A binder for nicolin-1 isoform X3 from Hydra vulgaris faces a chemically mixed surface, where greasy side chains on loops and strands lie among lysines and an arginine. It has to cover the nonpolar parts without stranding charged groups away from water. The structures here are models, and every effect on binding is a prediction drawn from them, not a measurement.

Target sequence: MEEIEYTEYPIKLIGLNDEAIPGCGVIDISFKNVSGTKVAKLSFQNNYTSFITIKGKSVTGNFKTLLKNFRLMKFCHYADDSQNFFSIKSEDLCCNEPLIGLKFILRQPSSQWKCFNIKDIKIYRSTSKINKELEIIEKKINPCNKV

Starting binder, an 83-residue minibinder: GEIIINLKNIPFSEAFKEAFEELKKENKSKQKLLKKFKKYLESGKISKKEFKKLLKKLIKLAEKIGKEDYFEYLYEIVDEMEN

Computed backbone of the complex, before any changes:
Amino acid sequence: MEEIEYTEYPIKLIGLNDEAIPGCGVIDISFKNVSGTKVAKLSFQNNYTSFITIKGKSVTGNFKTLLKNFRLMKFCHYADDSQNFFSIKSEDLCCNEPLIGLKFILRQPSSQWKCFNIKDIKIYRSTSKINKELEIIEKKINPCNKV
Amino acid sequence: GEIIINLKNIPFSEAFKEAFEELKKENKSKQKLLKKFKKYLESGKISKKEFKKLLKKLIKLAEKIGKEDYFEYLYEIVDEMEN
Repeated sequence: MEEIEYTEYPIKLIGLNDEAIPGCGVIDISFKNVSGTKVAKLSFQNNYTSFITIKGKSVTGNFKTLLKNFRLMKFCHYADDSQNFFSIKSEDLCCNEPLIGLKFILRQPSSQWKCFNIKDIKIYRSTSKINKELEIIEKKINPCNKV
Repeated sequence: GEIIINLKNIPFSEAFKEAFEELKKENKSKQKLLKKFKKYLESGKISKKEFKKLLKKLIKLAEKIGKEDYFEYLYEIVDEMEN
């Protein structure tokens, strides 16, 4: 699998009322490849987010929901599951079309936490046949060079 | 079904109110829609179905000012009220 290159925009926090939390966080991601890329896998580490919705931006610019209200913490008021690592494969996403970006919608119903987000977002596509061939060729023509 | 939402009971944040006022400033040609939304916020009851339809229109307007996520969050909260 190959990592997809992207720009991540800073998280936008949205509170419905003036007590701010519980709240919503939005992370927008724009892929470098504007022609569209199929996502094979994505991964991240949670940081006190209770559940997440993931939307994919199609090549036409429309958002489609790939994963809705996926739970990241078993109990939103307890820290026990607050920082787990997650890996989500394409078979668990509701869309298999090429995308030009993602939108992560983070929700935290508990008022106990000062902030919430996700960290270390990594997005993968299937390894291209051409890149595999180039890697094999490099190994074959790379003599054991020393100093 | 017929879920009726009482918008008067929602204590909207100052950030949300500011997003709405910015939306009104930048979309003078859509004042009828925005006035309808304000009327429901202040005094009205609205069906869940009608409110979601109104929010979809507001989301499109809010994209122009980069504030669509405020109304999308409200839409998701309203959508969950069935449960």

Each design applies one or more swaps to the parent, the best design so far, and is compared with it. All swaps are in the binder. The starting binder cannot be placed on the target with confidence, so its contacts are unknown.

The first design makes Lys24Ile in helix 1, trading a charge for a branched hydrocarbon. Computed binding goes down. The binder still has no reliable placement, so no contact explains the drop.

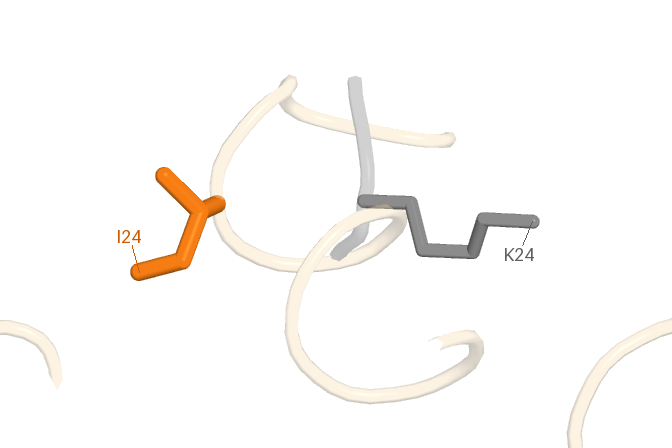
Lys24Ile, with no target residue near enough to draw; close-ups show the old side chain in gray, the new one in orange and target residues in blue. Each close-up shows one of several predicted models, with close polar atoms joined by dashes; the text goes by what most predictions agree on, which may be fewer bonds.

Ile10Tyr puts an aromatic ring in the loop before helix 1. It is predicted to be deleterious. The complex remains undefined, and the cause is unclear.

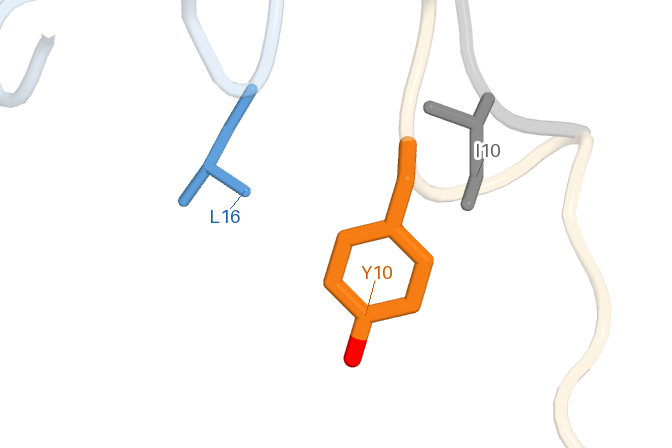
Ile10Tyr with target Leu16.

Tyr73Asp replaces a ring on helix 4 with a short acid. This design comes out behind in the prediction, again without a dependable pose to interpret.

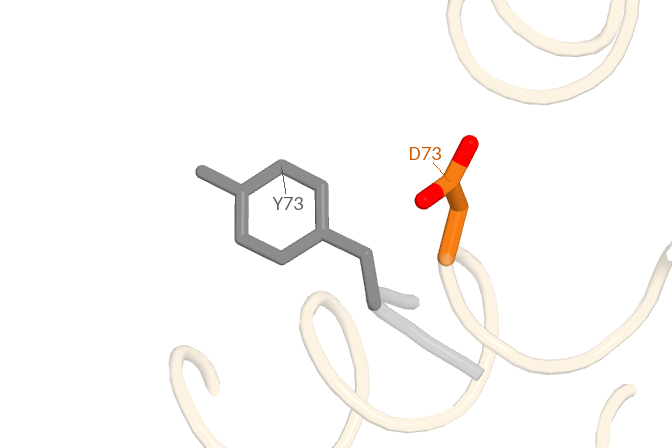
Tyr73Asp, with no target residue within drawing range.

The next design combines Lys30Asp in a loop, Leu54Met in helix 3 and Asp69Glu in helix 4. Computed binding goes up, and this becomes the parent. A defined interface appears, in which Glu69 forms salt bridges with target Lys55 and Lys103 and rests against Ile105. Asp30 and Met54 make no consistent contact. The longer reach of glutamate is a plausible cause, although the three swaps cannot be separated.

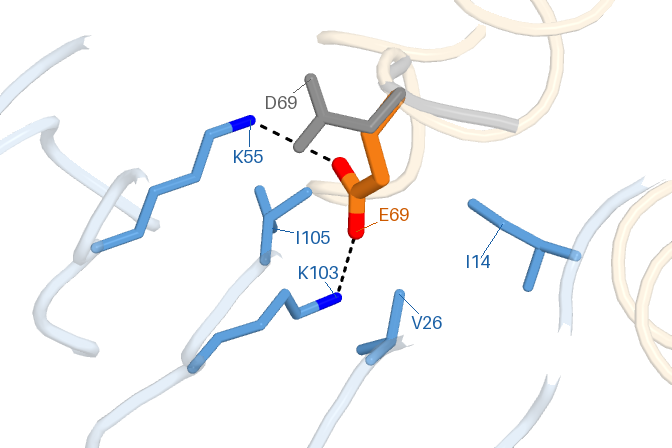
Asp69Glu with target Ile14, Val26, Lys55, Lys103 and Ile105.

Tyr73Leu changes a ring that, in the new parent, lies against target Ile14, Gly15, Gly23, Cys24 and Arg107. The design is expected to be a much weaker binder, and its placement becomes unreliable. Glycines leave backbone exposed for a flat ring to cover, and a smaller, branched leucine probably cannot fill the same space.

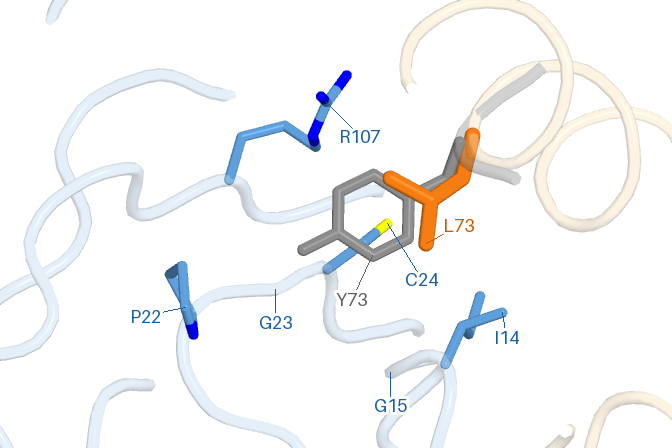
Tyr73Leu with target Ile14, Gly15, Gly23, Cys24 and Arg107.

Glu68Ile removes a helix 4 acid that forms a salt bridge with target Lys55. The swap is predicted to be beneficial and is carried forward. Ile68 only grazes Lys55, while binder Ser13 gains contact with target Ile14. The lost bridge may have been worth little, since Glu69 already pairs with that lysine.

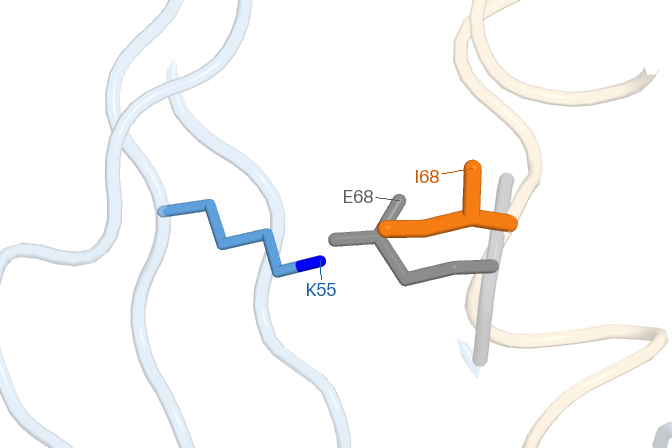
Glu68Ile with target Lys55.

Leu74Lys puts a charge on helix 4 where leucine makes slight contact with target Leu16. Computed binding falls sharply, and the pose is no longer dependable. So light a contact hardly explains the loss; the leucine may also support the binder's own fold.

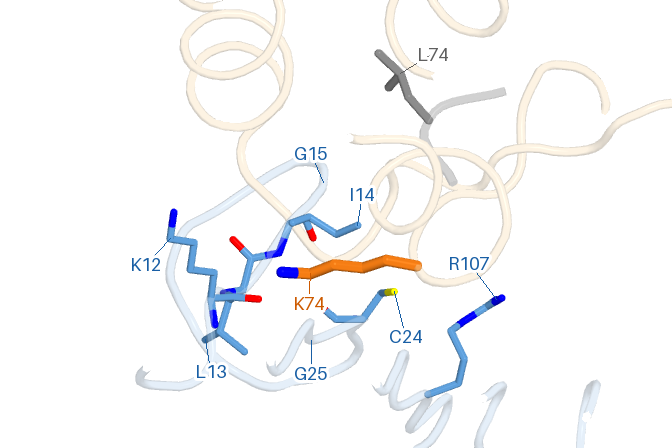
Leu74Lys with target Lys12, Leu13, Ile14, Gly15, Cys24 and Arg107.

Ala15Glu enlarges a helix 1 residue whose methyl group sits against target Ile14. It comes out far behind in the prediction, with no well-defined complex. A carboxylate is probably too bulky and too polar for this spot.

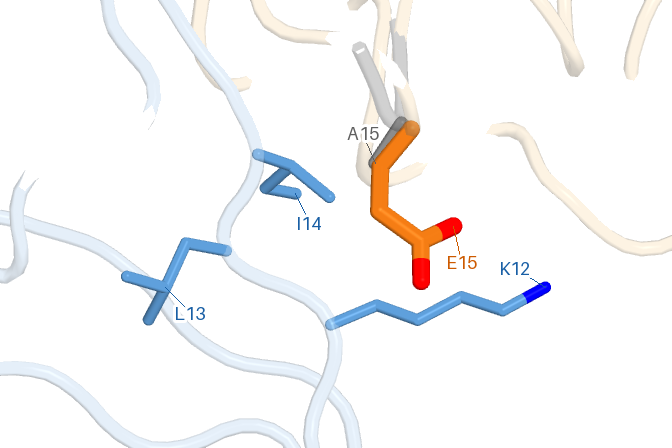
Ala15Glu with target Lys12, Leu13 and Ile14.

Glu69Val, Tyr70Leu and Ile77Met arrive together on helix 4. In the parent, Glu69 bridges target Lys55 and Lys103, Tyr70 covers Ile14 and Val26, and Ile77 touches Leu16. The set is predicted to be strongly deleterious, and the model no longer settles on a pose. Losing both the acid and the ring could account for this, but no single swap can be blamed.

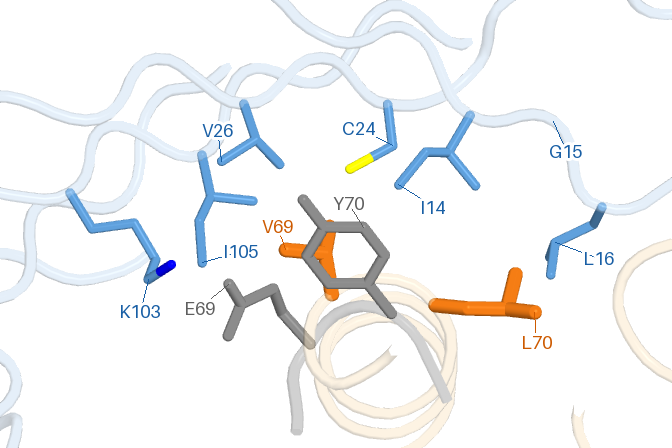
Glu69Val and Tyr70Leu with target Ile14, Val26, Lys103 and Ile105.

Ile77Lys alone replaces the side chain that touches target Leu16. The result is expected to be a stronger binder and becomes the parent. Lys77 keeps the contact, presumably through its methylene groups, but brings a positive charge near target Arg107. The contacts do not explain the gain.

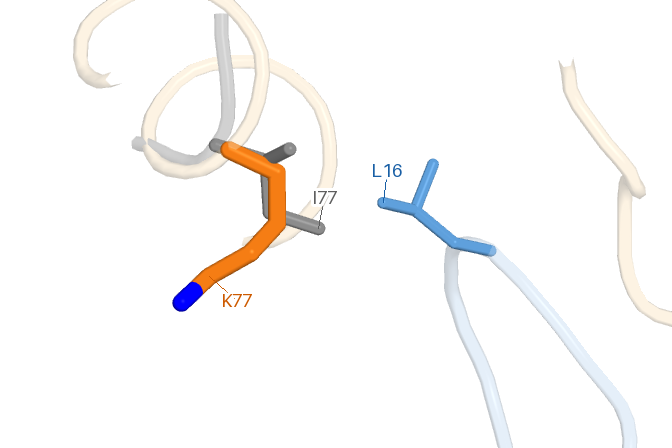
Ile77Lys with target Leu16.

Glu14Lys reverses a charge on helix 1. The glutamate's backbone hydrogen-bonds to target Asp18, while its side chain lies near that same acid. The swap is predicted to be about neutral, and the parent is unchanged. Lys14 keeps the hydrogen bond and removes the pairing of like charges, which suggests that the repulsion costs little.

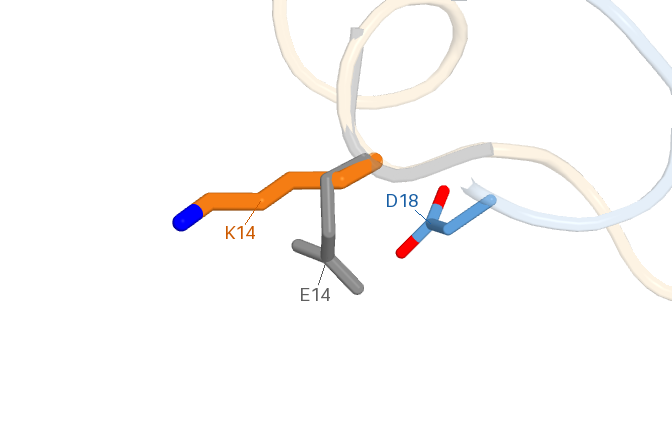
Glu14Lys with target Asp18.

Gly66Phe, Lys67Gly and Tyr73Glu alter helix 4 and the loop leading into it. The Gly66 backbone hydrogen-bonds to target Lys103, Lys67 sits near the similarly charged target Lys12, and Tyr73 covers the patch around Gly23. Computed binding goes down steeply, and no trustworthy pose remains. Loss of the ring may suffice, as with Tyr73Leu, though moving a glycine could also distort the turn.

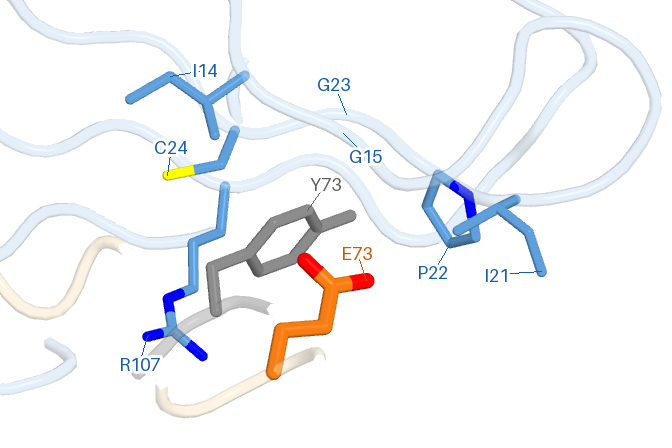
Tyr73Glu with target Ile14, Gly15, Gly23, Cys24 and Arg107.

Another design joins Glu14Leu, Tyr73Phe and Glu76Lys. Glu14 lies by target Asp18, Tyr73 reaches Arg107, and Glu76 on helix 4 forms a salt bridge with that arginine. The design is expected to be a far weaker binder, and it cannot be placed reliably. Lysine at 76 would turn attraction into repulsion, so the result does not show whether the tyrosine's hydroxyl matters.

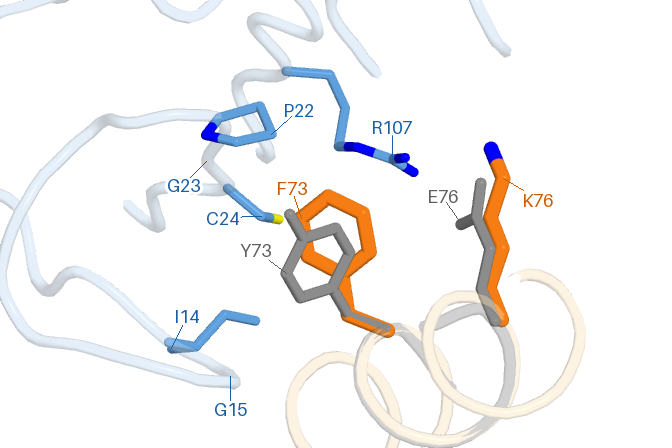
Tyr73Phe and Glu76Lys with target Ile14, Gly15, Gly23, Cys24 and Arg107.

Tyr70Trp, Tyr73Val and Glu76Trp rework the face of helix 4 that meets target Ile14, Val26, the glycine patch and Arg107. In the prediction this comes out far behind, with an uncertain placement. Valine probably leaves a gap and the tryptophans may crowd the interface, while the acid facing Arg107 is gone. These effects cannot be told apart.

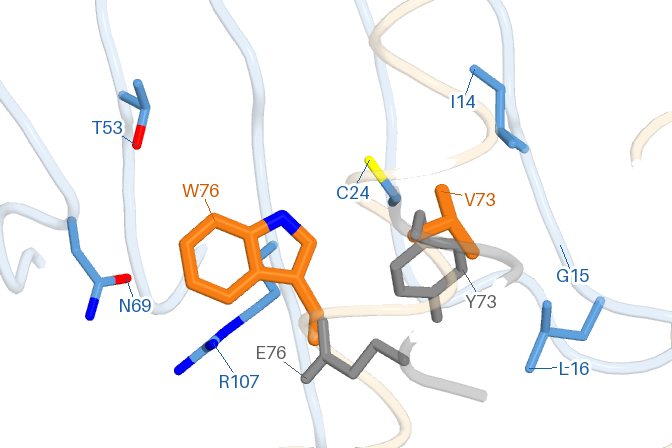
Tyr73Val and Glu76Trp with target Ile14, Gly15, Leu16, Cys24 and Arg107.

Phe16Gln changes a helix 1 residue that has no consistent contact with the target. The swap is predicted to be highly deleterious. Gln16 now touches target Ile14, but the backbone hydrogen bond between binder Pro11 and target Asn17 disappears, as does the bond from binder Ser13 to the backbone of target Gly15. The phenylalanine probably braces the neighboring binder loop.

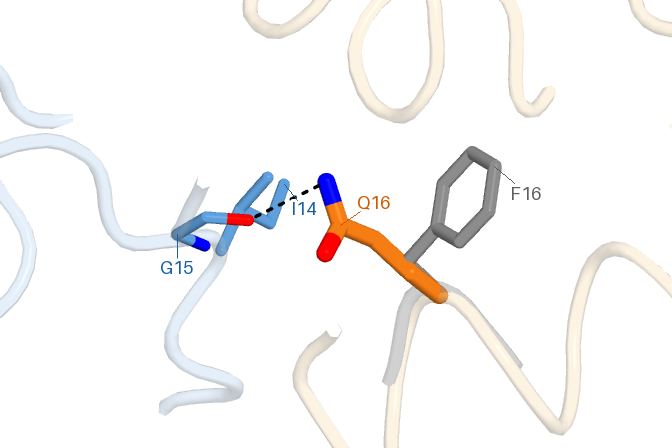
Phe16Gln with target Ile14 and Gly15.

The following design combines Ile3Glu, Ile10Tyr, Glu14Lys and Ile68Gln. Ile3 makes no lasting target contact, Ile10 brushes target Leu16, Glu14 sits by Asp18, and Ile68 skims Lys55. Computed binding goes up, and all four swaps are kept.

Tyr10 now rests on target Leu16, joined by binder Phe12 and Met81. Phe12 also gains a backbone hydrogen bond with Leu16, while Pro11 loses its contact with Leu16 and its backbone bond with Asn17. Glu3 stays off the interface, Lys14 keeps the bond to Asp18, and Gln68 still only skims Lys55. Better enclosure of Leu16 is a reasonable explanation, but the credit belongs to the set: alone, Glu14Lys is neutral, and Ile10Tyr is unfavorable in the starting binder.

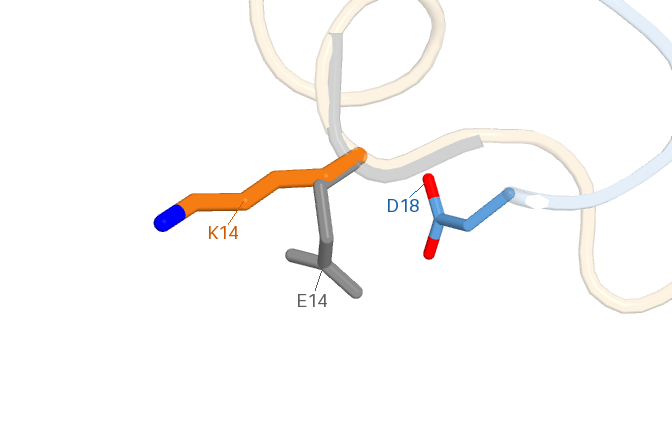
Glu14Lys with target Asp18.

Lys14Glu, Gln68Glu and Glu69Asp restore three starting residues. In the parent, the Lys14 backbone bonds to target Asp18, Gln68 lies at the edge of Lys55, and Glu69 bridges Lys55 and Lys103. The design is expected to be a much weaker binder. Asp69 retains Lys103 and Ile105 but loses Lys55, which pairs with Glu68 instead. Glu14 keeps the backbone bond, and binder Pro11 regains its bond with target Asn17. Together with the earlier results, this suggests that one long acid serving both lysines is preferable to two acids dividing them, though neither change is isolated here.

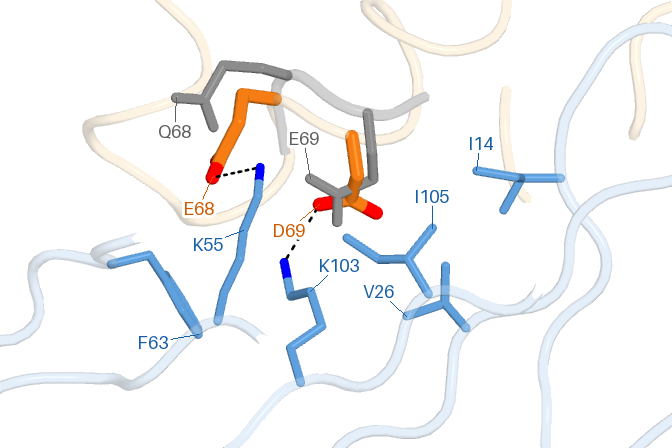
Glu69Asp and Gln68Glu with target Ile14, Val26, Lys55, Phe63, Lys103 and Ile105.

Lys14Asn, Glu42Lys, Glu63Lys and Tyr73Glu come as a group. Lys14 bonds to target Asp18 through its backbone, the glutamates on helices 2 and 3 make no regular target contact, and Tyr73 covers the glycine patch. Computed binding drops heavily, and the pose becomes uncertain. Losing Tyr73 is the likeliest cause, although the added positive charge may also disfavor this basic site.

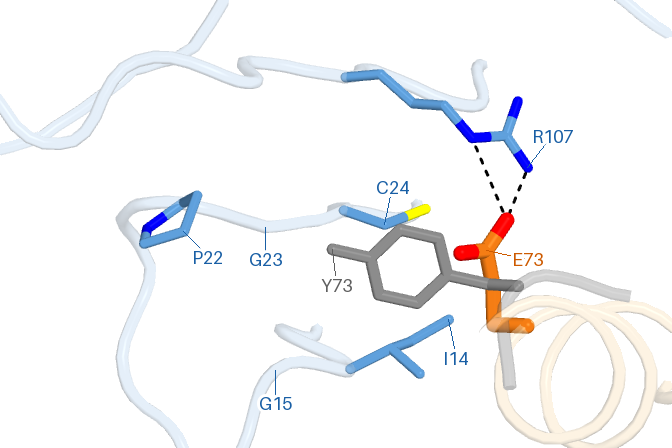
Tyr73Glu with target Ile14, Gly15, Gly23, Cys24 and Arg107.

Ile5Leu moves a branch point in the binder's first strand, at a residue with no stable target contact. It comes out behind in the prediction. Leu5 is also off the interface, but binder Ser13 replaces Pro11 against target Asn17, and binder Phe12 no longer rests on target Leu16. The swap may act indirectly by shifting this loop.

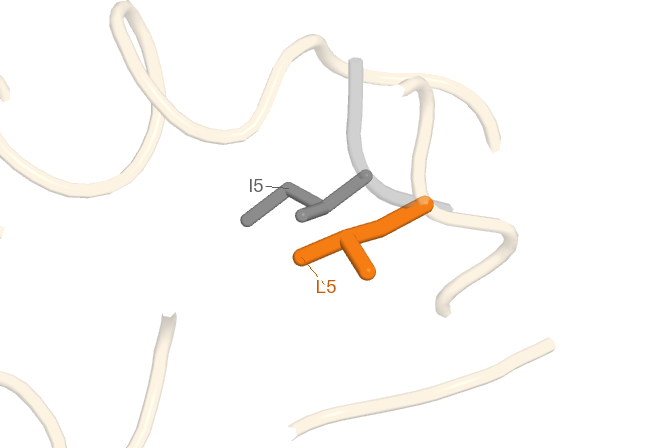
Ile5Leu, with no target residue close enough to show.

The best design overall carries Ile3Glu, Ile10Tyr, Glu14Lys, Lys30Asp, Leu54Met, Glu68Gln, Asp69Glu and Ile77Lys. It is predicted to be a far stronger binder than the start, with a confidently modeled interface.

Final binder: GEEIINLKNYPFSKAFKEAFEELKKENKSDQKLLKKFKKYLESGKISKKEFKKMLKKLIKLAEKIGKQEYFEYLYEKVDEMEN

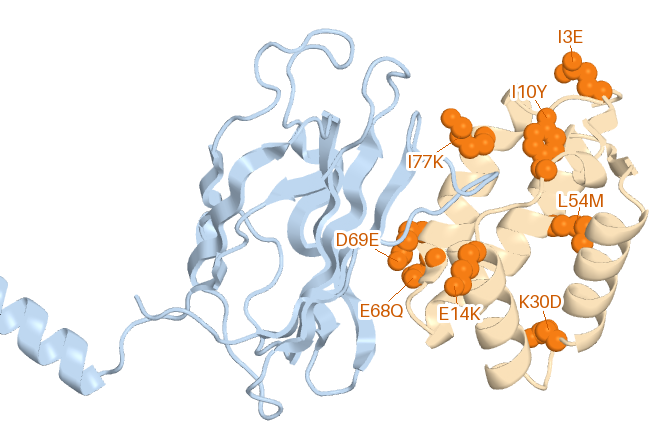
The final complex, with the target in pale blue, the binder in pale orange and side chains that differ from the start as orange spheres.

For this target, the predictions favor a helix that presents aromatic rings flanked by long acids. Binder Tyr73 covers target Ile14, Gly15, Gly23, Cys24 and Arg107, and every design that replaces it falls behind. Tyr70 covers Ile14 and Val26, Glu69 reaches Lys55 and Lys103, and Glu76 pairs with Arg107, although these positions are varied only alongside others. An uncharged residue is favored over glutamate at 68.

The models also favor a binder loop that hydrogen-bonds to the target backbone from Leu13 to Leu16 through Phe12 and Ser13, with Tyr10, Phe12, Lys77 and Met81 gathered around target Leu16. Position 14 accepts either charge. The changes they disfavor are a large acid in place of Ala15, a lysine in place of Leu74, and swaps at Phe16 or Ile5, which appear to support the interface from behind.